# Designing an antibody against ribonuclease P protein

The target is the ribonuclease P protein component from the Nitrospinae/Tectomicrobia group: MRIRRGAEFALVLRKGRKRGNPLFTLHILRTEGAAVRLGVIASRGAGGAVQRNRAKRLLREAFRRLRPGLPPGLDMVAVAKRPLAEAGLSDVEGALRDALDRSGR

The starting antibody Fv has heavy (HC) and light (LC) chains, each numbered sequentially: VH: QVQLVQSGAEVKKPGASVKVSCKAFGYTFTDYLMHWVRQAPGQGLEWVGWIVIFIDLTKYAQKFQGRVTMTRDTSISTAYMELSRLRSDDTAVYYCARDDNDIPFDAMAVWGQGTMVTVSS VL: DIQMTQSPSSVSASVGDRVTIACRASQDIDIGLNWYQQRPGKAPQLLIYAADELQSGVPSRFSGSGSGTDFTLTINSLQPEDFATYYCQQIDDYPFTFGGGTKLEIK

The two are predicted to dock like this:
Amino acid sequence: MRIRRGAEFALVLRKGRKRGNPLFTLHILRTEGAAVRLGVIASRGAGGAVQRNRAKRLLREAFRRLRPGLPPGLDMVAVAKRPLAEAGLSDVEGALRDALDRSGR
Amino acid sequence: QVQLVQSGAEVKKPGASVKVSCKAFGYTFTDYLMHWVRQAPGQGLEWVGWIVIFIDLTKYAQKFQGRVTMTRDTSISTAYMELSRLRSDDTAVYYCARDDNDIPFDAMAVWGQGTMVTVSS
Amino acid sequence: DIQMTQSPSSVSASVGDRVTIACRASQDIDIGLNWYQQRPGKAPQLLIYAADELQSGVPSRFSGSGSGTDFTLTINSLQPEDFATYYCQQIDDYPFTFGGGTKLEIK
């Protein structure tokens, strides 16, 4: 369940609520549909190509594990930070759960 | 106001260890990354490593790997850096510096006052 | 490790002067460069991040430019409080290395 269009990314980044931690920044936009989607951005600031690819995989896998427990109608964008590539999957999942819990659901 | 307050100066002999503390005020300690940077007398700055506070994840510069340990105690909002097997070229001021959640470039926006560690026989 | 070379190592200038400090990386670091000011006896302070972004509270007489390997810090209309040492730092790859510093002295 990915956001795949640039306009959709821009909308979430512009209008979504923002929650930061040292691994990533999460932008959260409530939608009227049933879908729960995640887009991931990893720029040069998140590391080299290997590190950026690992960061994306970690966030997507953490999201896949959490998605069944989320309410419907969420579009989210995670912007990876440098330390993310150094983390383990359980750490990333915990950070993502915490960011979602603080968003006010 | 956001502030980092470090422990006082230390004098150590070669082979000993030192543990520097950095207490955080005015922000949610667990939401941030903490860097450690040192500066030998009359010299430039040298990055030692960072710790992600909420998950105790660390990264060290290779030259310190095996001698440095960064930890934290979230109950008292304090980060620590311990350097072991001290030698005279470890004489430096050691700084803690907080990163910024909203800046993606590991910018060290808030600094402690520094802790002088002197290693002499 | 990425080597950061600053020039000049020192510069003497008068209040009101324009000063330019250069920083060169040993490899392409894109915009992964920060600038710090360190006044004598004090901790460093962030001036510029991402090569050209001014940190909150930093006077507009400071500016940064560059990308890739060549970067500059410019101080327009030098003030007495600007006499300090300036460091660049790359954050493109570990370890996050600093330049050797540029000491700015009052003439």

Every structure and outcome here is computed from a predicted interface, not measured.

## Design 1: HC Val104

Q: What does valine in place of HC Pro104 do to binding?

A: It leaves predicted binding about the same. Proline only grazes target Gly45, whereas valine rests against target Val79. HC Asp99 gains a salt bridge to target Lys81, but LC Phe96 leaves target Arg82, so gains and losses may cancel. The starting design remains the current lead.

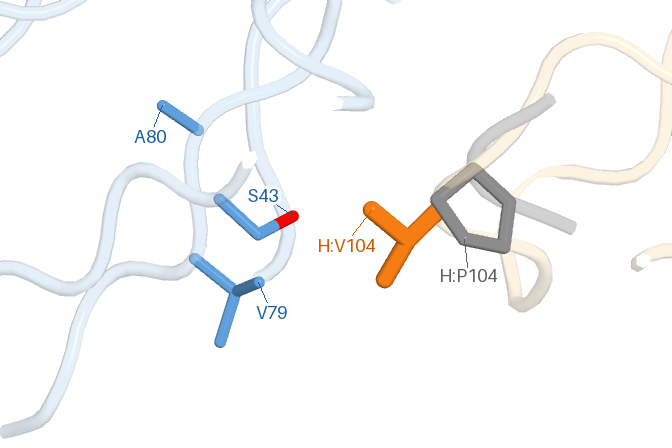
Valine (orange) in place of HC Pro104 (gray), with target Ser43, Val79 and Ala80 (blue). Dashes in these pictures mark polar contacts in a single prediction; the text goes by what most predictions agree on, which may be fewer bonds.

## Design 2: HC Met59, LC Asp91

Q: Can I order methionine in place of HC Lys59 and aspartate in place of LC Ile91 without losing binding?

A: No, binding is predicted to drop. Methionine still touches target Glu86 but cannot form lysine's salt bridge. LC Asp91 keeps the backbone hydrogen bond to target Arg82, while HC Asn101 loses its own to target Lys81. Either mutation could be responsible.

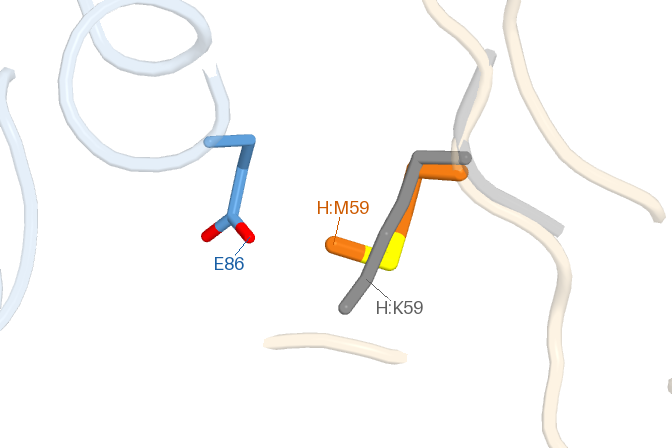
Methionine in place of HC Lys59, with target Glu86.

## Design 3: HC Val33, LC Lys96

Q: Better, worse or tie: valine in place of HC Leu33 with lysine in place of LC Phe96?

A: Far worse, by prediction. The original residues meet target Pro83 and Arg82, respectively, and the variant cannot be placed reliably. Valine may fall short, or lysine may repel the arginine.

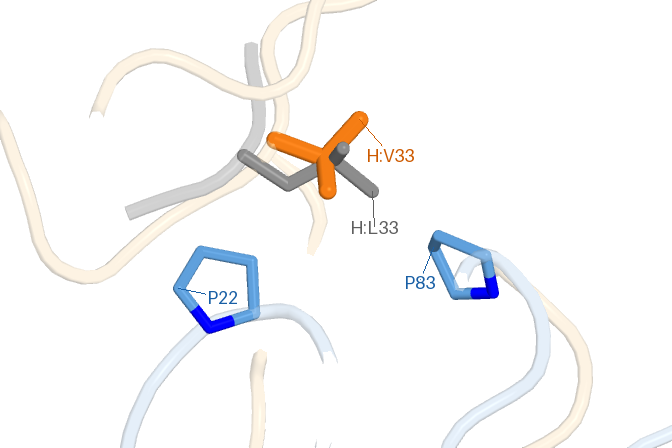
Valine in place of HC Leu33, with target Pro22 and Pro83.

## Design 4: HC Trp100, HC Ser101

Q: How do tryptophan in place of HC Asp100 and serine in place of HC Asn101 affect binding?

A: They impair modelled binding. The aspartate has no stable contact, and tryptophan merely brushes target Lys81. Serine keeps the backbone hydrogen bond to that lysine but loses asparagine's packing against target Asn21, which may contribute.

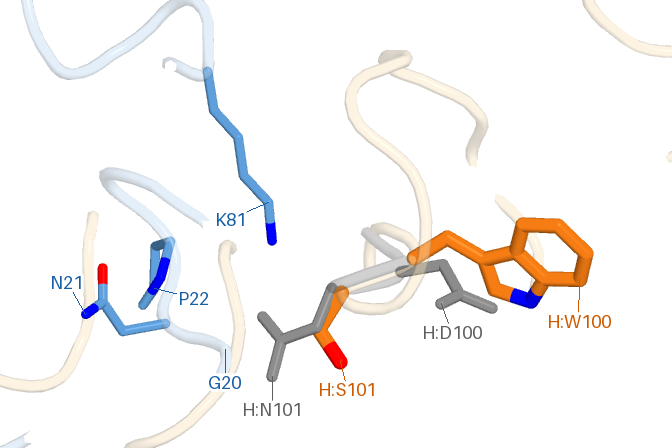
Tryptophan and serine in place of HC Asp100 and Asn101, with target Asn21 and Lys81.

## Design 5: HC Asp33, HC Val55

Q: Is it safe to order aspartate in place of HC Leu33 with valine in place of HC Ile55?

A: No, predicted binding falls sharply. Leucine lies against target Pro83, and isoleucine against target Leu23 and Asp91. The variant yields no dependable pose, so any explanation is tentative: burying a charge beside proline could be costly, as could shortening the isoleucine.

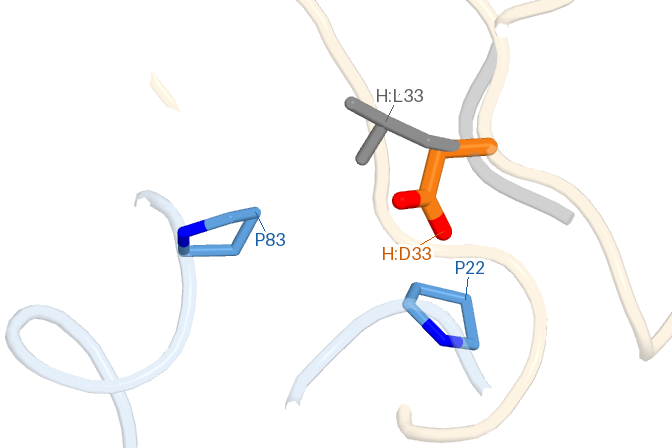
Aspartate in place of HC Leu33, overlaid on the current lead's pose, with target Pro22 and Pro83.

## Design 6: LC Trp94

Q: Is tryptophan in place of LC Tyr94 better, worse or a tie?

A: Far worse in the model. Tyrosine sits against target Arg82, and this mutation alone leaves the binding arrangement uncertain. Aromatic rings generally suit arginine, so the larger ring may simply not fit.

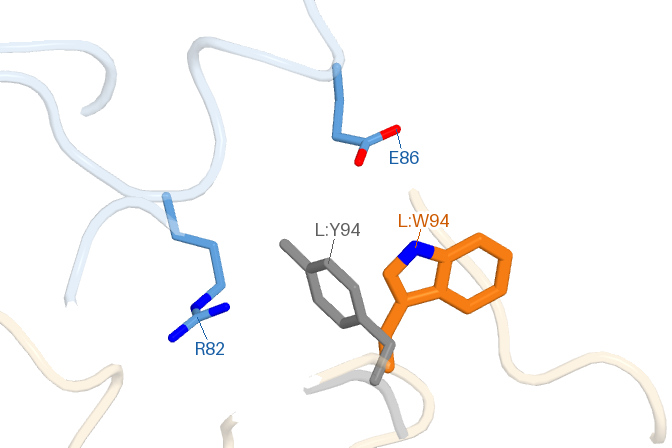
Tryptophan in place of LC Tyr94, with target Arg82 and Glu86.

## Design 7: HC Gly57, LC Leu91

Q: What happens with glycine in place of HC Leu57 and leucine in place of LC Ile91?

A: Predicted binding suffers greatly. HC Leu57 covers target Glu86 and Ala87, and LC Ile91 makes a backbone hydrogen bond to target Arg82. Glycine removes a packing side chain and leucine might disturb that bond, but no trustworthy structure emerges to check either idea.

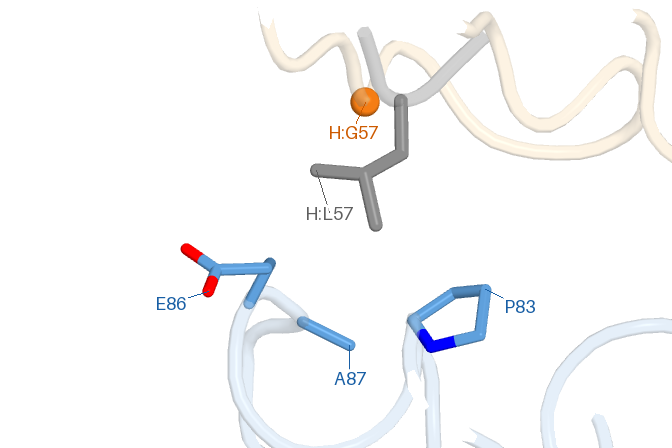
Glycine in place of HC Leu57, with target Pro83, Glu86 and Ala87.

## Design 8: LC Phe30, LC Val94

Q: Can I use phenylalanine in place of LC Asp30 and valine in place of LC Tyr94 without losing binding?

A: No, a large loss is expected. The aspartate contacts target Arg44 and the tyrosine target Arg82, while the variant's contacts are unresolved. Removing an acid beside one arginine or a ring beside the other could each hurt.

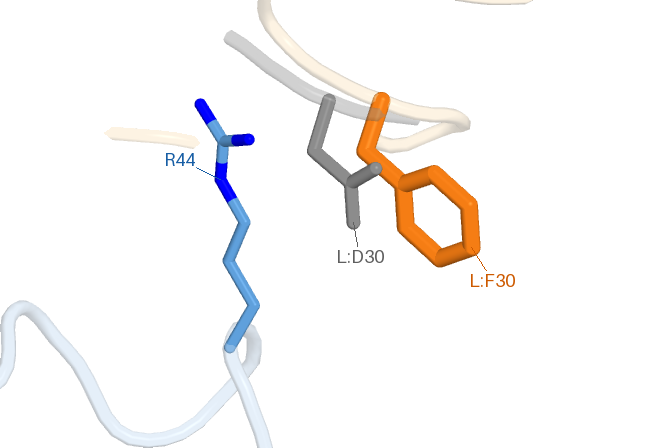
Phenylalanine in place of LC Asp30, with target Arg44.

## Design 9: LC Leu32

Q: Better, worse or tie: leucine in place of LC Gly32?

A: Better, by prediction. Glycine makes no lasting contact, whereas leucine reaches target Arg44 and Gly45, probably filling empty space. That apparently outweighs the packing lost by HC Lys59 against target Glu86 and by LC Phe96 against target Arg82. This becomes the current lead.

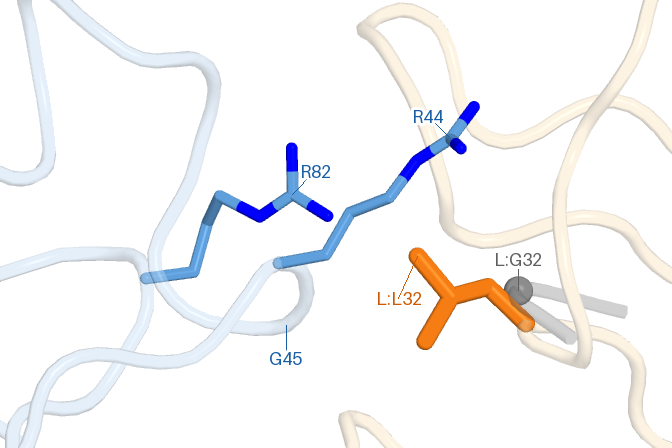
Leucine in place of LC Gly32, with target Arg44, Gly45 and Arg82.

## Design 10: HC Ser31, HC Val104

Q: What do serine in place of HC Asp31 and valine in place of HC Pro104 do?

A: They leave computed binding essentially unchanged. Serine trades a salt bridge with target Arg102 for faint contact with target Asn21 and Pro22. Perhaps offsetting this, valine reaches target Val79 and LC Phe96 returns to target Arg82. The current lead stands.

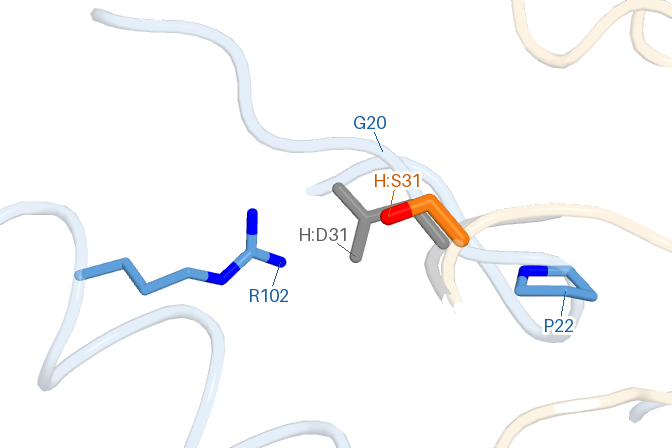
Serine in place of HC Asp31, with target Gly20, Pro22 and Arg102.

## Design 11: HC Ser31, HC Val107

Q: Can I safely order serine in place of HC Asp31 with valine in place of HC Ala107?

A: Yes, binding is predicted to improve, and both carry forward. Serine again gives up target Arg102, and neither residue at HC 107 steadily touches the target.

Elsewhere, HC Pro104 gains target Val79 and LC Phe96 regains target Arg82, while HC Val52, Asn101 and Asp102 lose interactions with target Leu23, Lys81 and Lys18, respectively. Valine may reshape its loop, but these contacts do not clearly explain the gain.

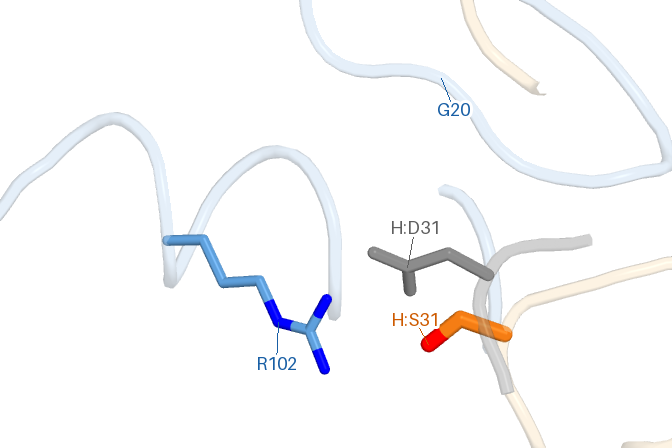
Serine in place of HC Asp31, with target Gly20 and Arg102.

## Design 12: HC Ile52, LC Asp55

Q: Better, worse or tie: isoleucine in place of HC Val52 with aspartate in place of LC Gln55?

A: A predicted tie, so neither is kept. Isoleucine retains target Pro22 but loses Pro83, and LC 55 has no stable contact either way. HC Ile103 gains a backbone hydrogen bond to target Lys81, perhaps compensating as HC Phe54 leaves target Pro22, Leu23 and Ala95.

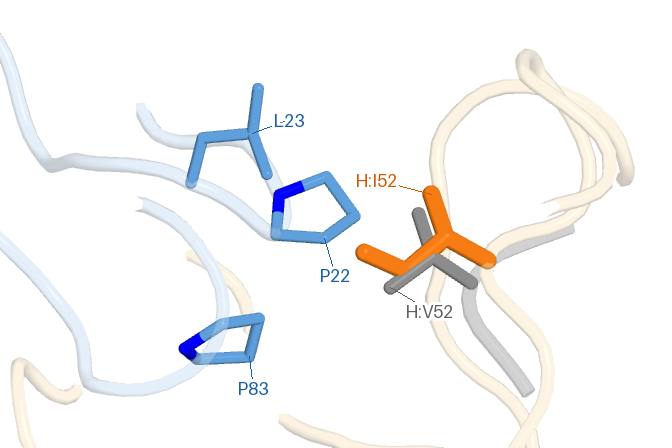
Isoleucine in place of HC Val52, with target Pro22, Leu23 and Pro83.

## Design 13: HC Val104, HC Tyr105

Q: How does binding respond to valine in place of HC Pro104 and tyrosine in place of HC Phe105?

A: Modelled binding strengthens, making this the current lead. Proline touches only target Val79, while valine also reaches target Thr25. Neither ring at HC 105 makes a steady contact. HC Ile103 gains a backbone hydrogen bond to target Lys81, HC Asn101 loses one to target Thr25, and HC Val52 leaves target Pro83.

Since designs 1 and 10 tie with this same valine, the gain may depend on the tyrosine or on mutations already adopted.

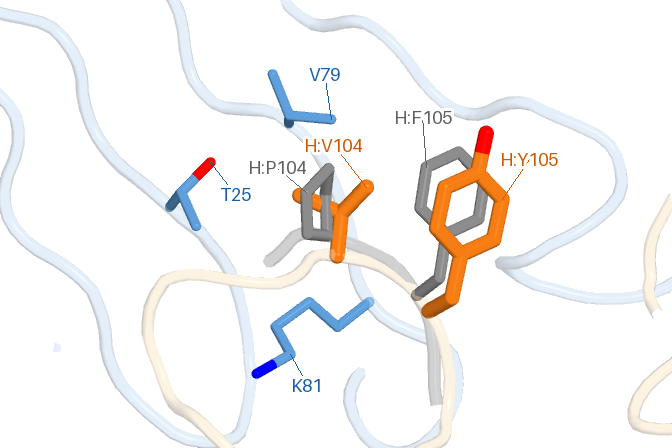
Valine and tyrosine in place of HC Pro104 and Phe105, with target Thr25, Val79 and Lys81.

## Design 14: LC Glu30

Q: Can I order glutamate in place of LC Asp30 without losing binding?

A: Yes, binding is expected to hold steady. The longer acid stays against target Arg44 and adds a salt bridge, perhaps worth little because LC Asp92 already pairs with that arginine. The current lead keeps aspartate.

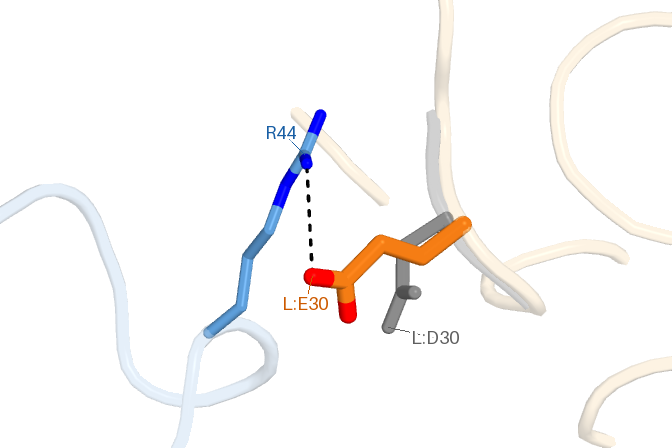
Glutamate in place of LC Asp30, with target Arg44.

## Design 15: LC Glu96

Q: Is glutamate in place of LC Phe96 better, worse or a tie?

A: A computed tie, and phenylalanine stays. Glutamate loses the ring's contact with target Arg82. HC Asp106 also loses its packing and salt bridge there, and HC Asp100 its backbone hydrogen bond to target Lys81. Only HC Lys59 gains packing, against target Glu86, so the contacts explain the tie poorly.

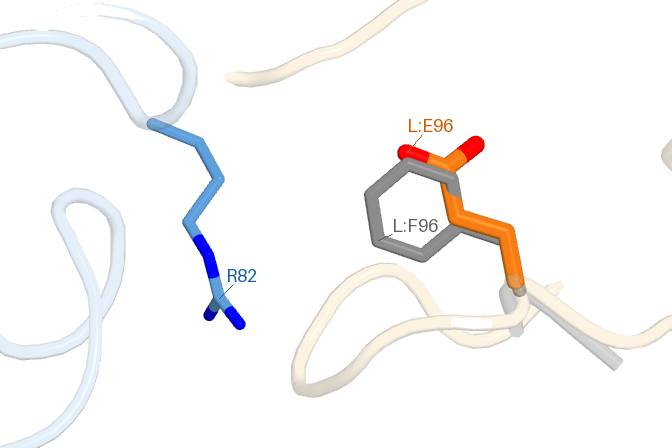
Glutamate in place of LC Phe96, with target Arg82.

## Design 16: HC Ser52, LC Asn92

Q: What is the effect of serine in place of HC Val52 and asparagine in place of LC Asp92?

A: They severely impair predicted binding. Serine only skims target Pro22, where valine packs. Asparagine keeps the backbone hydrogen bond to target Arg82 but reduces the salt bridge with target Arg44 to a hydrogen bond. Lost packing, lost charge or both may be responsible.

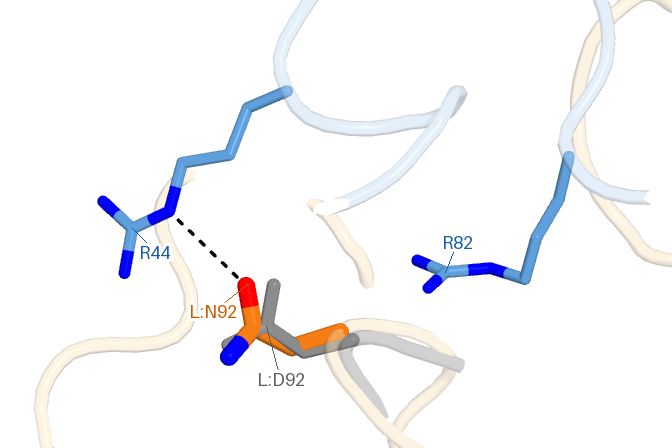
Asparagine in place of LC Asp92, with target Arg44 and Arg82.

## The resulting antibody

Design 13 is best overall, with far better predicted binding than the start and a confidently modelled interface. It carries LC Leu32 and HC Ser31, Val104, Tyr105 and Val107.

Its sequence is: VH: QVQLVQSGAEVKKPGASVKVSCKAFGYTFTSYLMHWVRQAPGQGLEWVGWIVIFIDLTKYAQKFQGRVTMTRDTSISTAYMELSRLRSDDTAVYYCARDDNDIVYDVMAVWGQGTMVTVSS VL: DIQMTQSPSSVSASVGDRVTIACRASQDIDILLNWYQQRPGKAPQLLIYAADELQSGVPSRFSGSGSGTDFTLTINSLQPEDFATYYCQQIDDYPFTFGGGTKLEIK

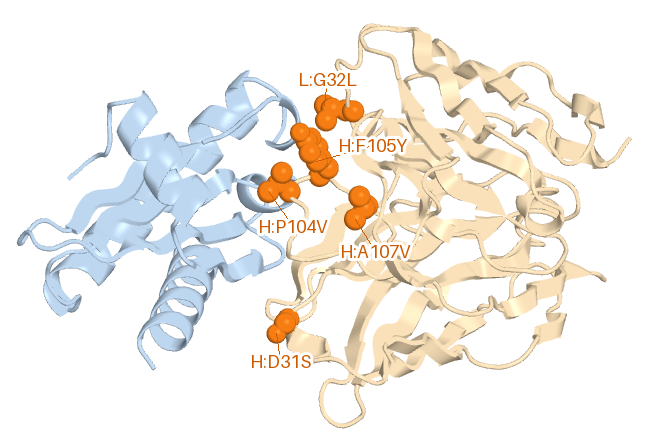
The whole complex, with the target pale blue, the antibody pale orange and side chains differing from the start as orange spheres.

## What this target wants

The predictions favor surrounding the target's Arg44 and Arg82 with acids and close packing. LC Asp28, Asp30, Leu32 and Asp92 meet the first, while HC Asp106 and the rings of LC Tyr94 and Phe96 meet the second, though glutamate is tolerated at LC 96. HC Asp99 and Lys59 supply opposite charges for target Lys81 and Glu86.

They also favor hydrophobic side chains at HC 33, 50, 52, 54, 55 and 57, covering target Pro22, Leu23, Pro83 and their surroundings. HC Val104 fits against target Thr25 and Val79, although its individual benefit is unproven.

The clearest thing to avoid is tryptophan at LC 94. With less certainty, because the mutations come in pairs, the predictions disfavor shrinking or charging the HC hydrophobic patch and removing the charges at HC 59 or LC 92.